Student: An isoleucine sits in a loop of the target, a CRM domain-containing protein, at a site that also holds several charged side chains. How does this 65-residue minibinder meet it?

Target: MSLSKKQVKFLKKKSHTVDPIFQIGKQGITDQILAELHDAIEKRELIKVSVLQNSAMTNKEIATFIEDNSDIKVIDSIGRVLVLYKSSSYENNRLISDKVRGVD

Starting binder: PSADERQAALMKEARELLLAIPGLSNDGFDPAFREMNKIIKDPKLSDEEKVAKMKEIVAKIKAAQ

Structure prediction before any mutation:
């Protein structure tokens, strides 16, 4: 499901109050980290990841890996921070995505 | 491990502690994680003291449920 420009803008604004809860270090993103991201985003829907200065991977490489290997969307990249979004598979967790559906 | 790696490990501990709390909404999660992040960044605390304080936050949240 693609997001409209207004929906992306809403999510970017919503993300301003979210602190990064994941750090990508020198090994870059791994399958284990991606699985952990997926579990967390199923509960939170909108999370931030910071990319440490010693990372072997750039923000772009990490974003590409995430989008190629999961249903998670990268909605913004600001400095060394990636903003990630996924509508939860669990109805009780869809607090953000229910609001996103109402945008437009 | 470098200082950045130690901080990343503490942040992983913090998120895992909070994500494990059944029924914790974003309204509970966000301020708790922000408090834990302040603890993680406190240079006066050892890593062991940081983990202990983060577990105290979890205990308070569970008691309030």
């Amino acid at each position: 499901m693609s997001l409209s420009k207004k929906q992306v803008k809403f999510l970017k604004k919503k993300s301003h109050t979210v602190d990064p809860i994941f750090q990508i270090g020198k090994q870059g993103i791994t399958d284990q980290i991606l699985a952990e991201l997926h579990d967390a985003i199923e509960k939170r829907e909108l999370i931030k990841v910071s990319v440490l200065q010693n990372s072997a991977m750039t923000n772009k490489e990490i974003a590409t890996f995430i989008e190629d290997n999961s249903d998670i969307k990268v909605i913004d990249s600001i400095g060394r921070v990636l903003v990630l979004y996924k509508s939860s598979s669990y109805e009780n967790n869809r607090l953000i995505s229910d609001k996103v559906r109402g945008v437009d | 491990p470098s200082a950045d790696e130690r901080q990343a490990a503490l942040m992983k501990e913090a998120r895992e502690l909070l994500l494990a709390i059944p029924g914790l909404s974003n309204d509970g999660f966000d301020p708790a994680f922000r408090e834990m992040n302040k603890i993680i960044k406190d240079p006066k605390l050892s890593d062991e003291e940081k983990v202990a304080k983060m577990k105290e936050i979890v205990a308070k949240i569970k008691a309030a449920q």

Tutor: That is target I21, which binder R15 touches from helix 1, and binder F29 and F33 from helix 2. Target D19, E36 and R44 form salt bridges with the binder. Every structure and outcome here reflects a computed picture of the interface, with no laboratory measurement behind it.

Student: With the starting binder as the working design, what does N26F do?

Tutor: It is predicted to be harmful. Binder N26, on helix 2, hydrogen bonds to target R44. Phenylalanine instead rests against target R44 and I96, and binder R34 loses its hydrogen bond to the backbone of target T17. The new packing may not repay those losses in this setting, so the edit is dropped.

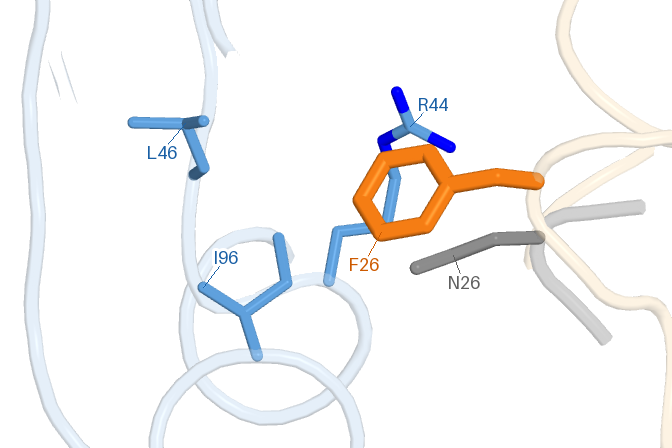
N26F beside target R44, L46 and I96, with the old side chain in gray, the new one in orange and target residues in blue. Here and below, any dashes link polar atoms that lie close in one sampled model; the text follows the consensus of the predictions, so the two can differ.

Student: What about F29Y?

Tutor: This edit is predicted to destabilize the complex. Binder F29 lies against target I21 and R44, whereas the tyrosine variant cannot be placed reliably. Perhaps the added hydroxyl lacks room or a polar partner. F29 stays.

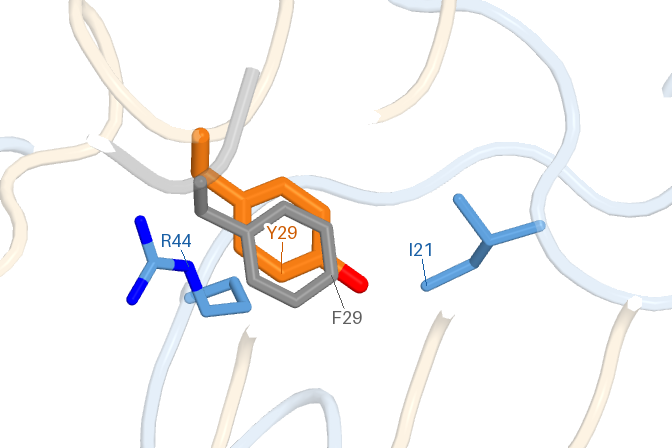
F29Y with target I21 and R44.

Student: And M11Y, on helix 1?

Tutor: It is predicted to be harmless, with no real gain. Methionine touches target Q23, and so does tyrosine. The ring finds no additional partner, and the working design keeps M11.

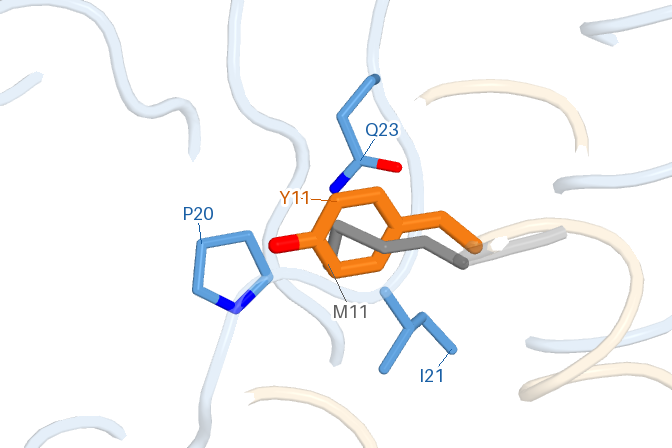
M11Y near target P20, I21 and Q23.

Student: How does F29I fare?

Tutor: It is predicted to be very harmful. The phenylalanine's packing against target I21 and R44 gives way to an uncertain binding arrangement. Isoleucine is also hydrophobic, so the ring's reach or flat shape probably matters. The edit is discarded.

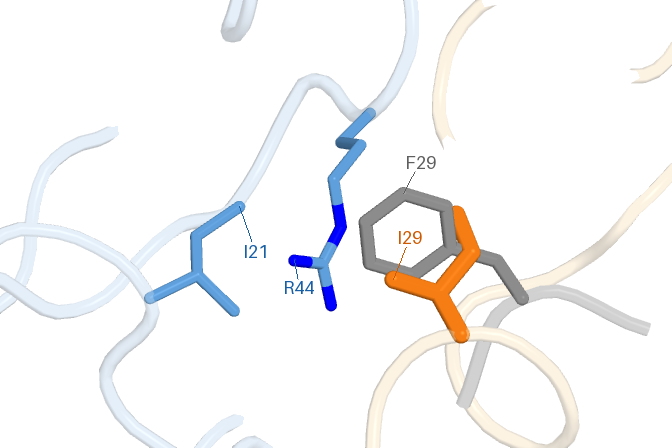
F29I with target I21 and R44.

Student: What happens with R34T?

Tutor: The swap is predicted to be harmless, leaving things about level. Binder R34 hydrogen bonds to the backbone of target T17 and forms a salt bridge with target D19; threonine just hydrogen bonds to D19. Elsewhere, binder N26 gains a hydrogen bond to the backbone of target R44, while binder L19 stops packing against target K43. These changes may cancel out, and R34 remains.

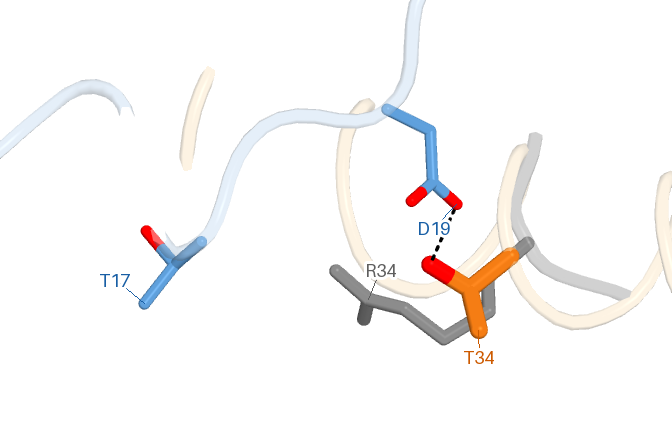
R34T beside target T17 and D19.

Student: Suppose D4E, E5H and F29I come together.

Tutor: They are predicted to destabilize the complex greatly, and none is kept. Beforehand, binder D4 only grazes target L52, and binder E5 hardly reaches target K26 and N54. The variant has no dependable placement. F29I does similar damage alone, so losing the ring against target I21 and R44 could be explanation enough.

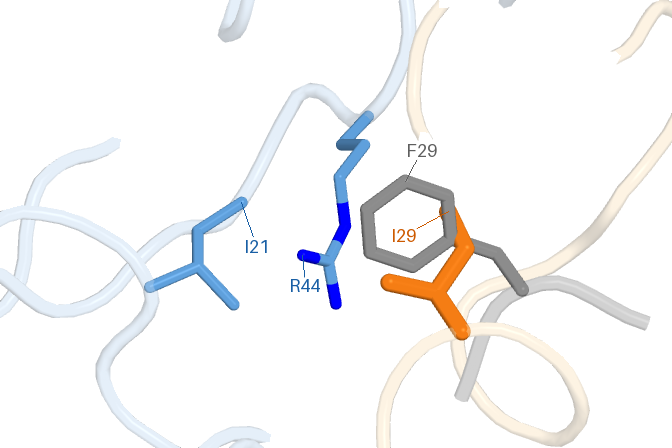
F29I, one of this variant's edits, with target I21 and R44.

Student: What about D4F, K12R and F29Q?

Tutor: That combination is predicted to be very harmful too. It alters binder D4's faint contact with target L52, binder K12's salt bridge to target E36, and binder F29's packing, and no trustworthy arrangement emerges. Polar glutamine in place of the ring is a likely culprit, though the effects cannot be separated. The working design is unchanged.

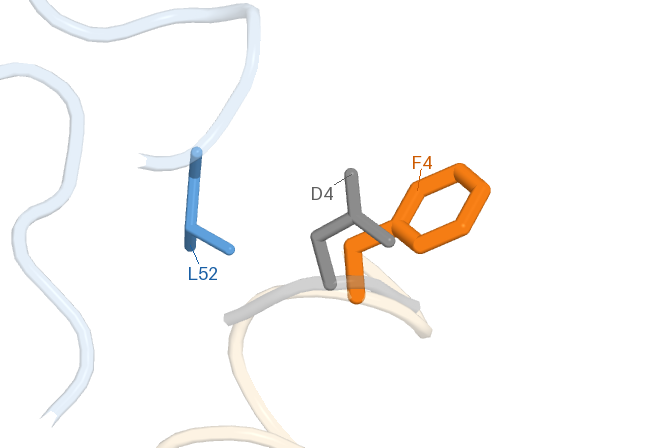
D4F near target L52, with the variant laid onto the earlier design's pose.

Student: What does M11F do?

Tutor: It is predicted to be helpful, and it joins the working design. Where methionine touches only target Q23, phenylalanine spreads across I21, F22 and Q23, where the loop runs into a strand. That broader cover probably explains the gain. Tyrosine doesn't achieve it, so its hydroxyl may keep the ring from settling the same way.

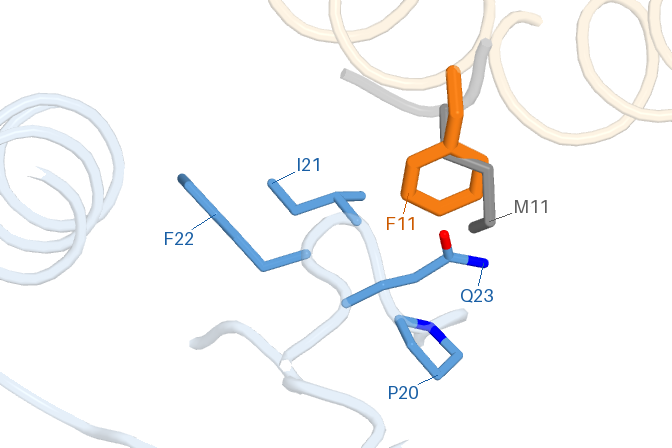
M11F with target P20, I21, F22 and Q23.

Student: And R15F, one turn along the helix?

Tutor: This one is predicted to destabilize the complex severely. Binder R15 hydrogen bonds to the backbone of target I21, lies against target I21 and F22, and forms a salt bridge with target E36. Phenylalanine could offer packing but neither polar interaction, which may be why the variant has no clear position on the target. R15 stays.

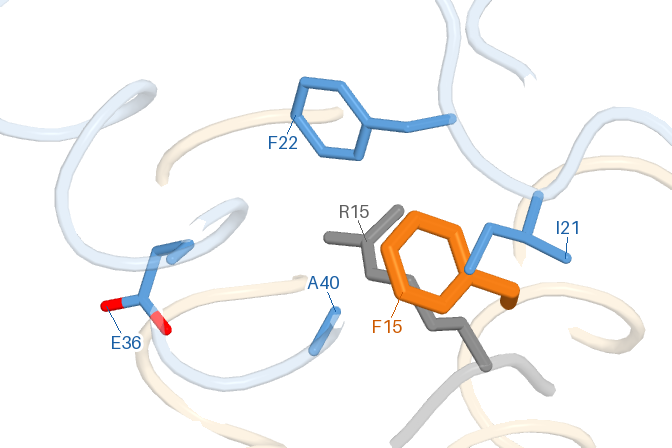
R15F among target I21, F22, E36 and A40.

Student: How about K12R, R15D and R34K together?

Tutor: The set is predicted to be very harmful and is dropped. Binder K12 and R15 originally pair with target E36, and binder R34 with target D19; the new contacts are too uncertain to describe. K12R and R34K preserve charge, while R15D would put a negative charge near E36. That makes R15D the main suspect, although it isn't isolated.

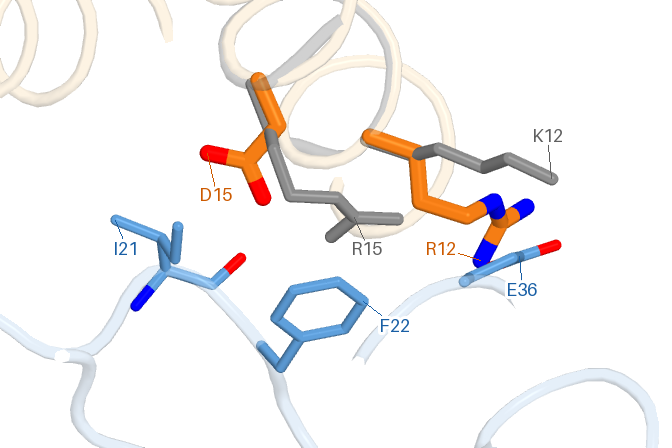
R15D and K12R near target I21, F22 and E36, with the variant laid onto the earlier design's pose.

Student: What comes of Q7H, L19F and N26F?

Tutor: Together they are predicted to stabilize the complex, and all three enter the working design. Binder Q7 has no steady contact, but H7 hydrogen bonds to target Q23. Binder F19 touches target A40, K43 and R44 as leucine does, without leucine's backbone hydrogen bond to K43. Binder F26 now nestles among target K14, V18, R44, L46, L95 and I96, and its backbone hydrogen bonds to R44.

Nearby, binder D27 gains a salt bridge to target K14, and binder D30 gains contact with target V18 and a hydrogen bond to the backbone of target D19. Binder F11 loses touch with target F22. Since N26F alone is predicted to hurt the starting binder, its value seems to depend on the surrounding sequence, and no single edit can take the credit.

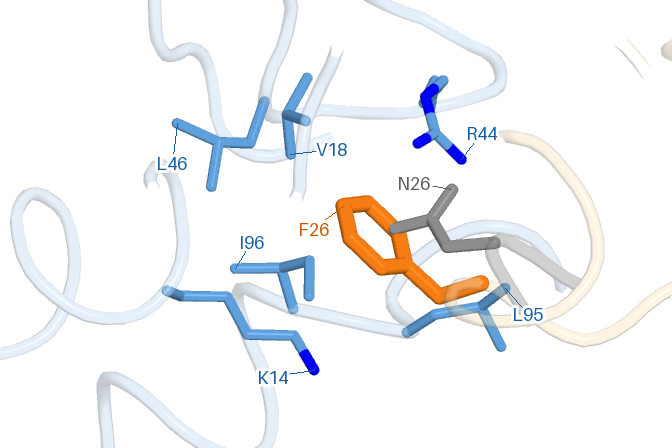
N26F among target K14, V18, R44, L46, L95 and I96.

Student: What if F19L puts the leucine back?

Tutor: The reversal is predicted to be helpful and is carried forward. Both side chains meet target A40, K43 and R44, but with leucine, binder F11 regains its contact with target F22. The smaller residue may let helix 1 sit better. This suggests the previous gain comes from Q7H, N26F or both, despite L19F.

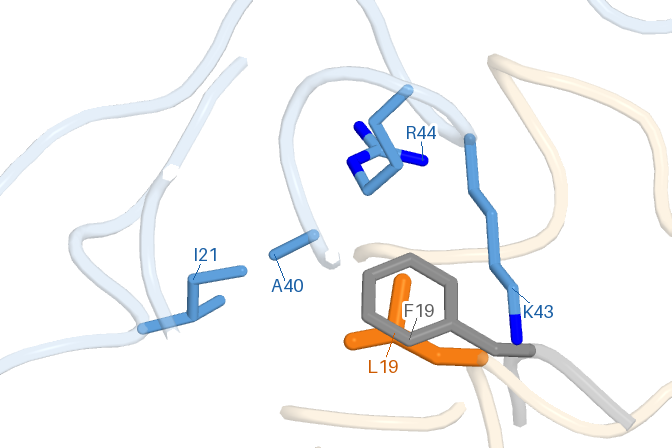
F19L with target I21, A40, K43 and R44.

Student: How do F11Y, R15I and L19E fare?

Tutor: They are predicted to destabilize the complex greatly, so none is adopted. They change binder F11's cover over target I21 to Q23, remove binder R15's polar bonds, and put a charge where binder L19 meets target A40. With the variant's placement in doubt, the blame cannot be divided.

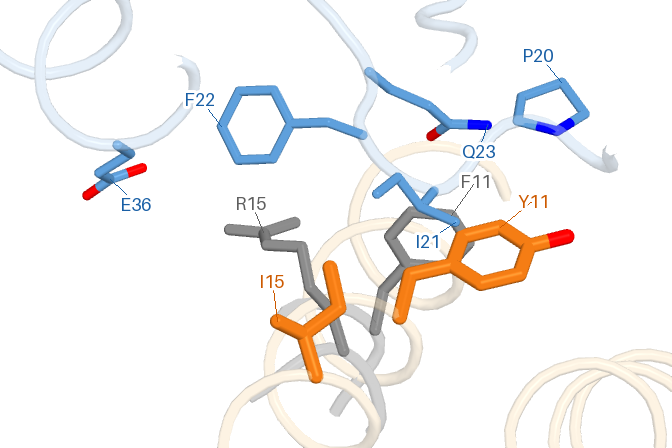
F11Y and R15I with target P20, I21, F22, Q23 and E36.

Student: What about F33L, on helix 2?

Tutor: It is predicted to be very harmful. In the working design, binder F33 rests on target I21 alone, yet with leucine no convincing complex emerges. The larger, flatter ring may be needed to enclose I21, so a residue with few partners can still matter greatly. F33 is retained.

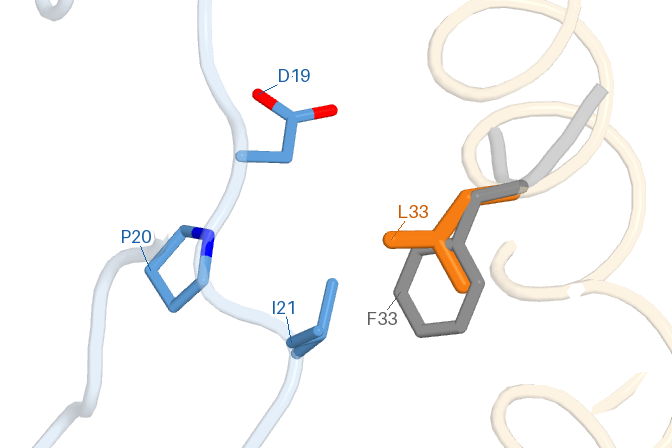
F33L near target D19, P20 and I21.

Student: And R15I by itself?

Tutor: Even alone, it is predicted to destabilize the complex sharply. Its contacts are unresolved, but isoleucine, like phenylalanine, cannot replace arginine's bonds to target E36 and the I21 backbone. Hydrophobic bulk appears insufficient here, and the working design keeps R15.

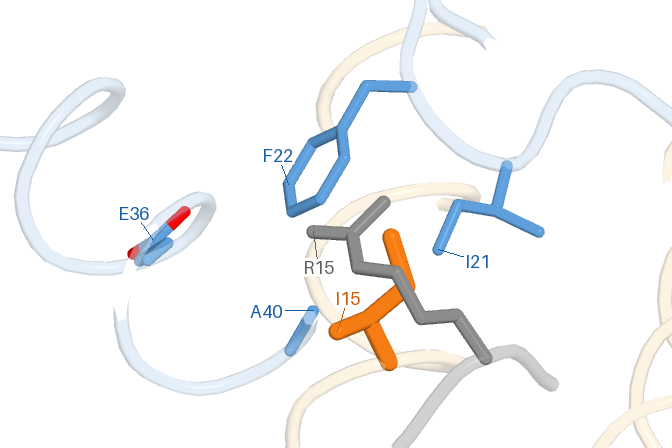
R15I among target I21, F22, E36 and A40.

Student: What does D30A do?

Tutor: It is predicted to be very harmful. Binder D30 touches target V18, hydrogen bonds to the backbone of target D19 and forms a salt bridge with target R44, though it also sits near D19's like charge. Alanine merely brushes target T17 and D19. The backbones of binder L24 and S25 gain hydrogen bonds to R44, but apparently neither these nor the relief from repulsion make up the loss. D30 stays.

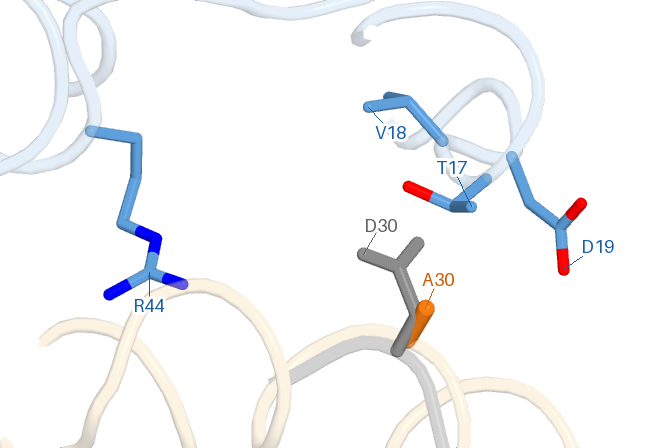
D30A with target T17, V18, D19 and R44.

Student: What about R15W, F29E and F33Q?

Tutor: This variant is predicted to destabilize the complex severely and is set aside. All three original residues press against target I21, and their replacements yield no credible arrangement. Each position also suffers from other substitutions made singly, so any or all could contribute.

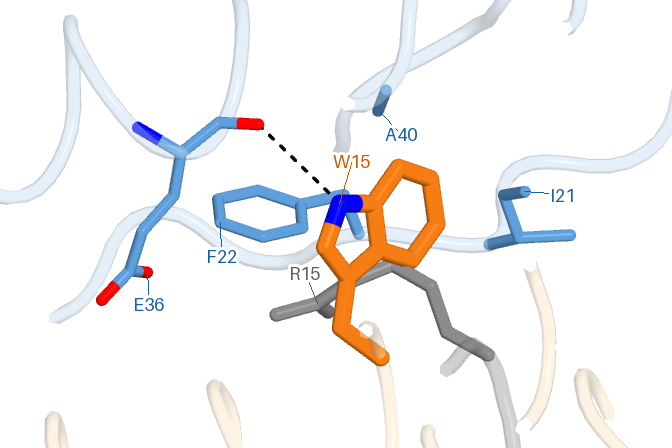
R15W among target I21, F22, E36 and A40.

Student: Which design comes out best overall?

Tutor: The one carrying Q7H, M11F and N26F, with L19 restored. It is predicted to form a far more stable complex than the starting binder, and its interface is modelled with confidence, although H7's hydrogen bond is not among its final contacts.

Its sequence is: PSADERHAALFKEARELLLAIPGLSFDGFDPAFREMNKIIKDPKLSDEEKVAKMKEIVAKIKAAQ

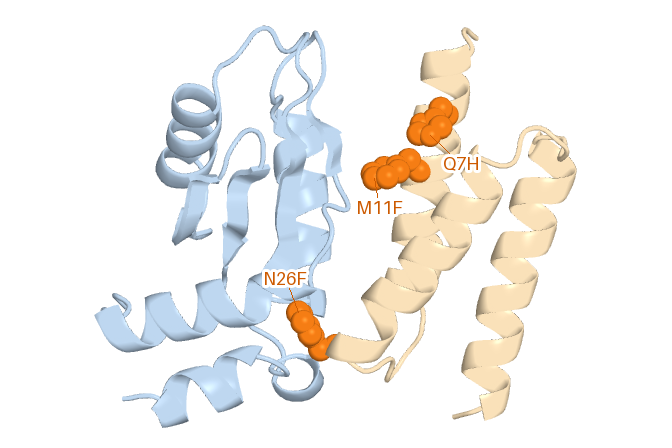
The whole final complex, with the target in pale blue, the binder in pale orange and side chains that differ from the start as orange spheres.

Student: So what does this target want from a binder?

Tutor: The predictions favor hydrophobic cover around target I21, supplied by phenylalanines at binder positions 11, 29 and 33. They also favor two polar anchors, each joining a salt bridge to a backbone hydrogen bond: binder R15 with target E36 and I21, and binder D30 with target R44 and D19. Leucine is preferred over phenylalanine at binder position 19. Phenylalanine at 26 can reach the patch around target V18, L46 and I96, but appears in improved designs only alongside H7 and F11. Binder K12, D27 and R34 add salt bridges, though position 34 tolerates threonine in the starting binder.

The predictions argue against adding a hydroxyl at 29, trading the rings at 29 or 33 for aliphatic side chains, making position 15 hydrophobic, or trimming D30 to alanine.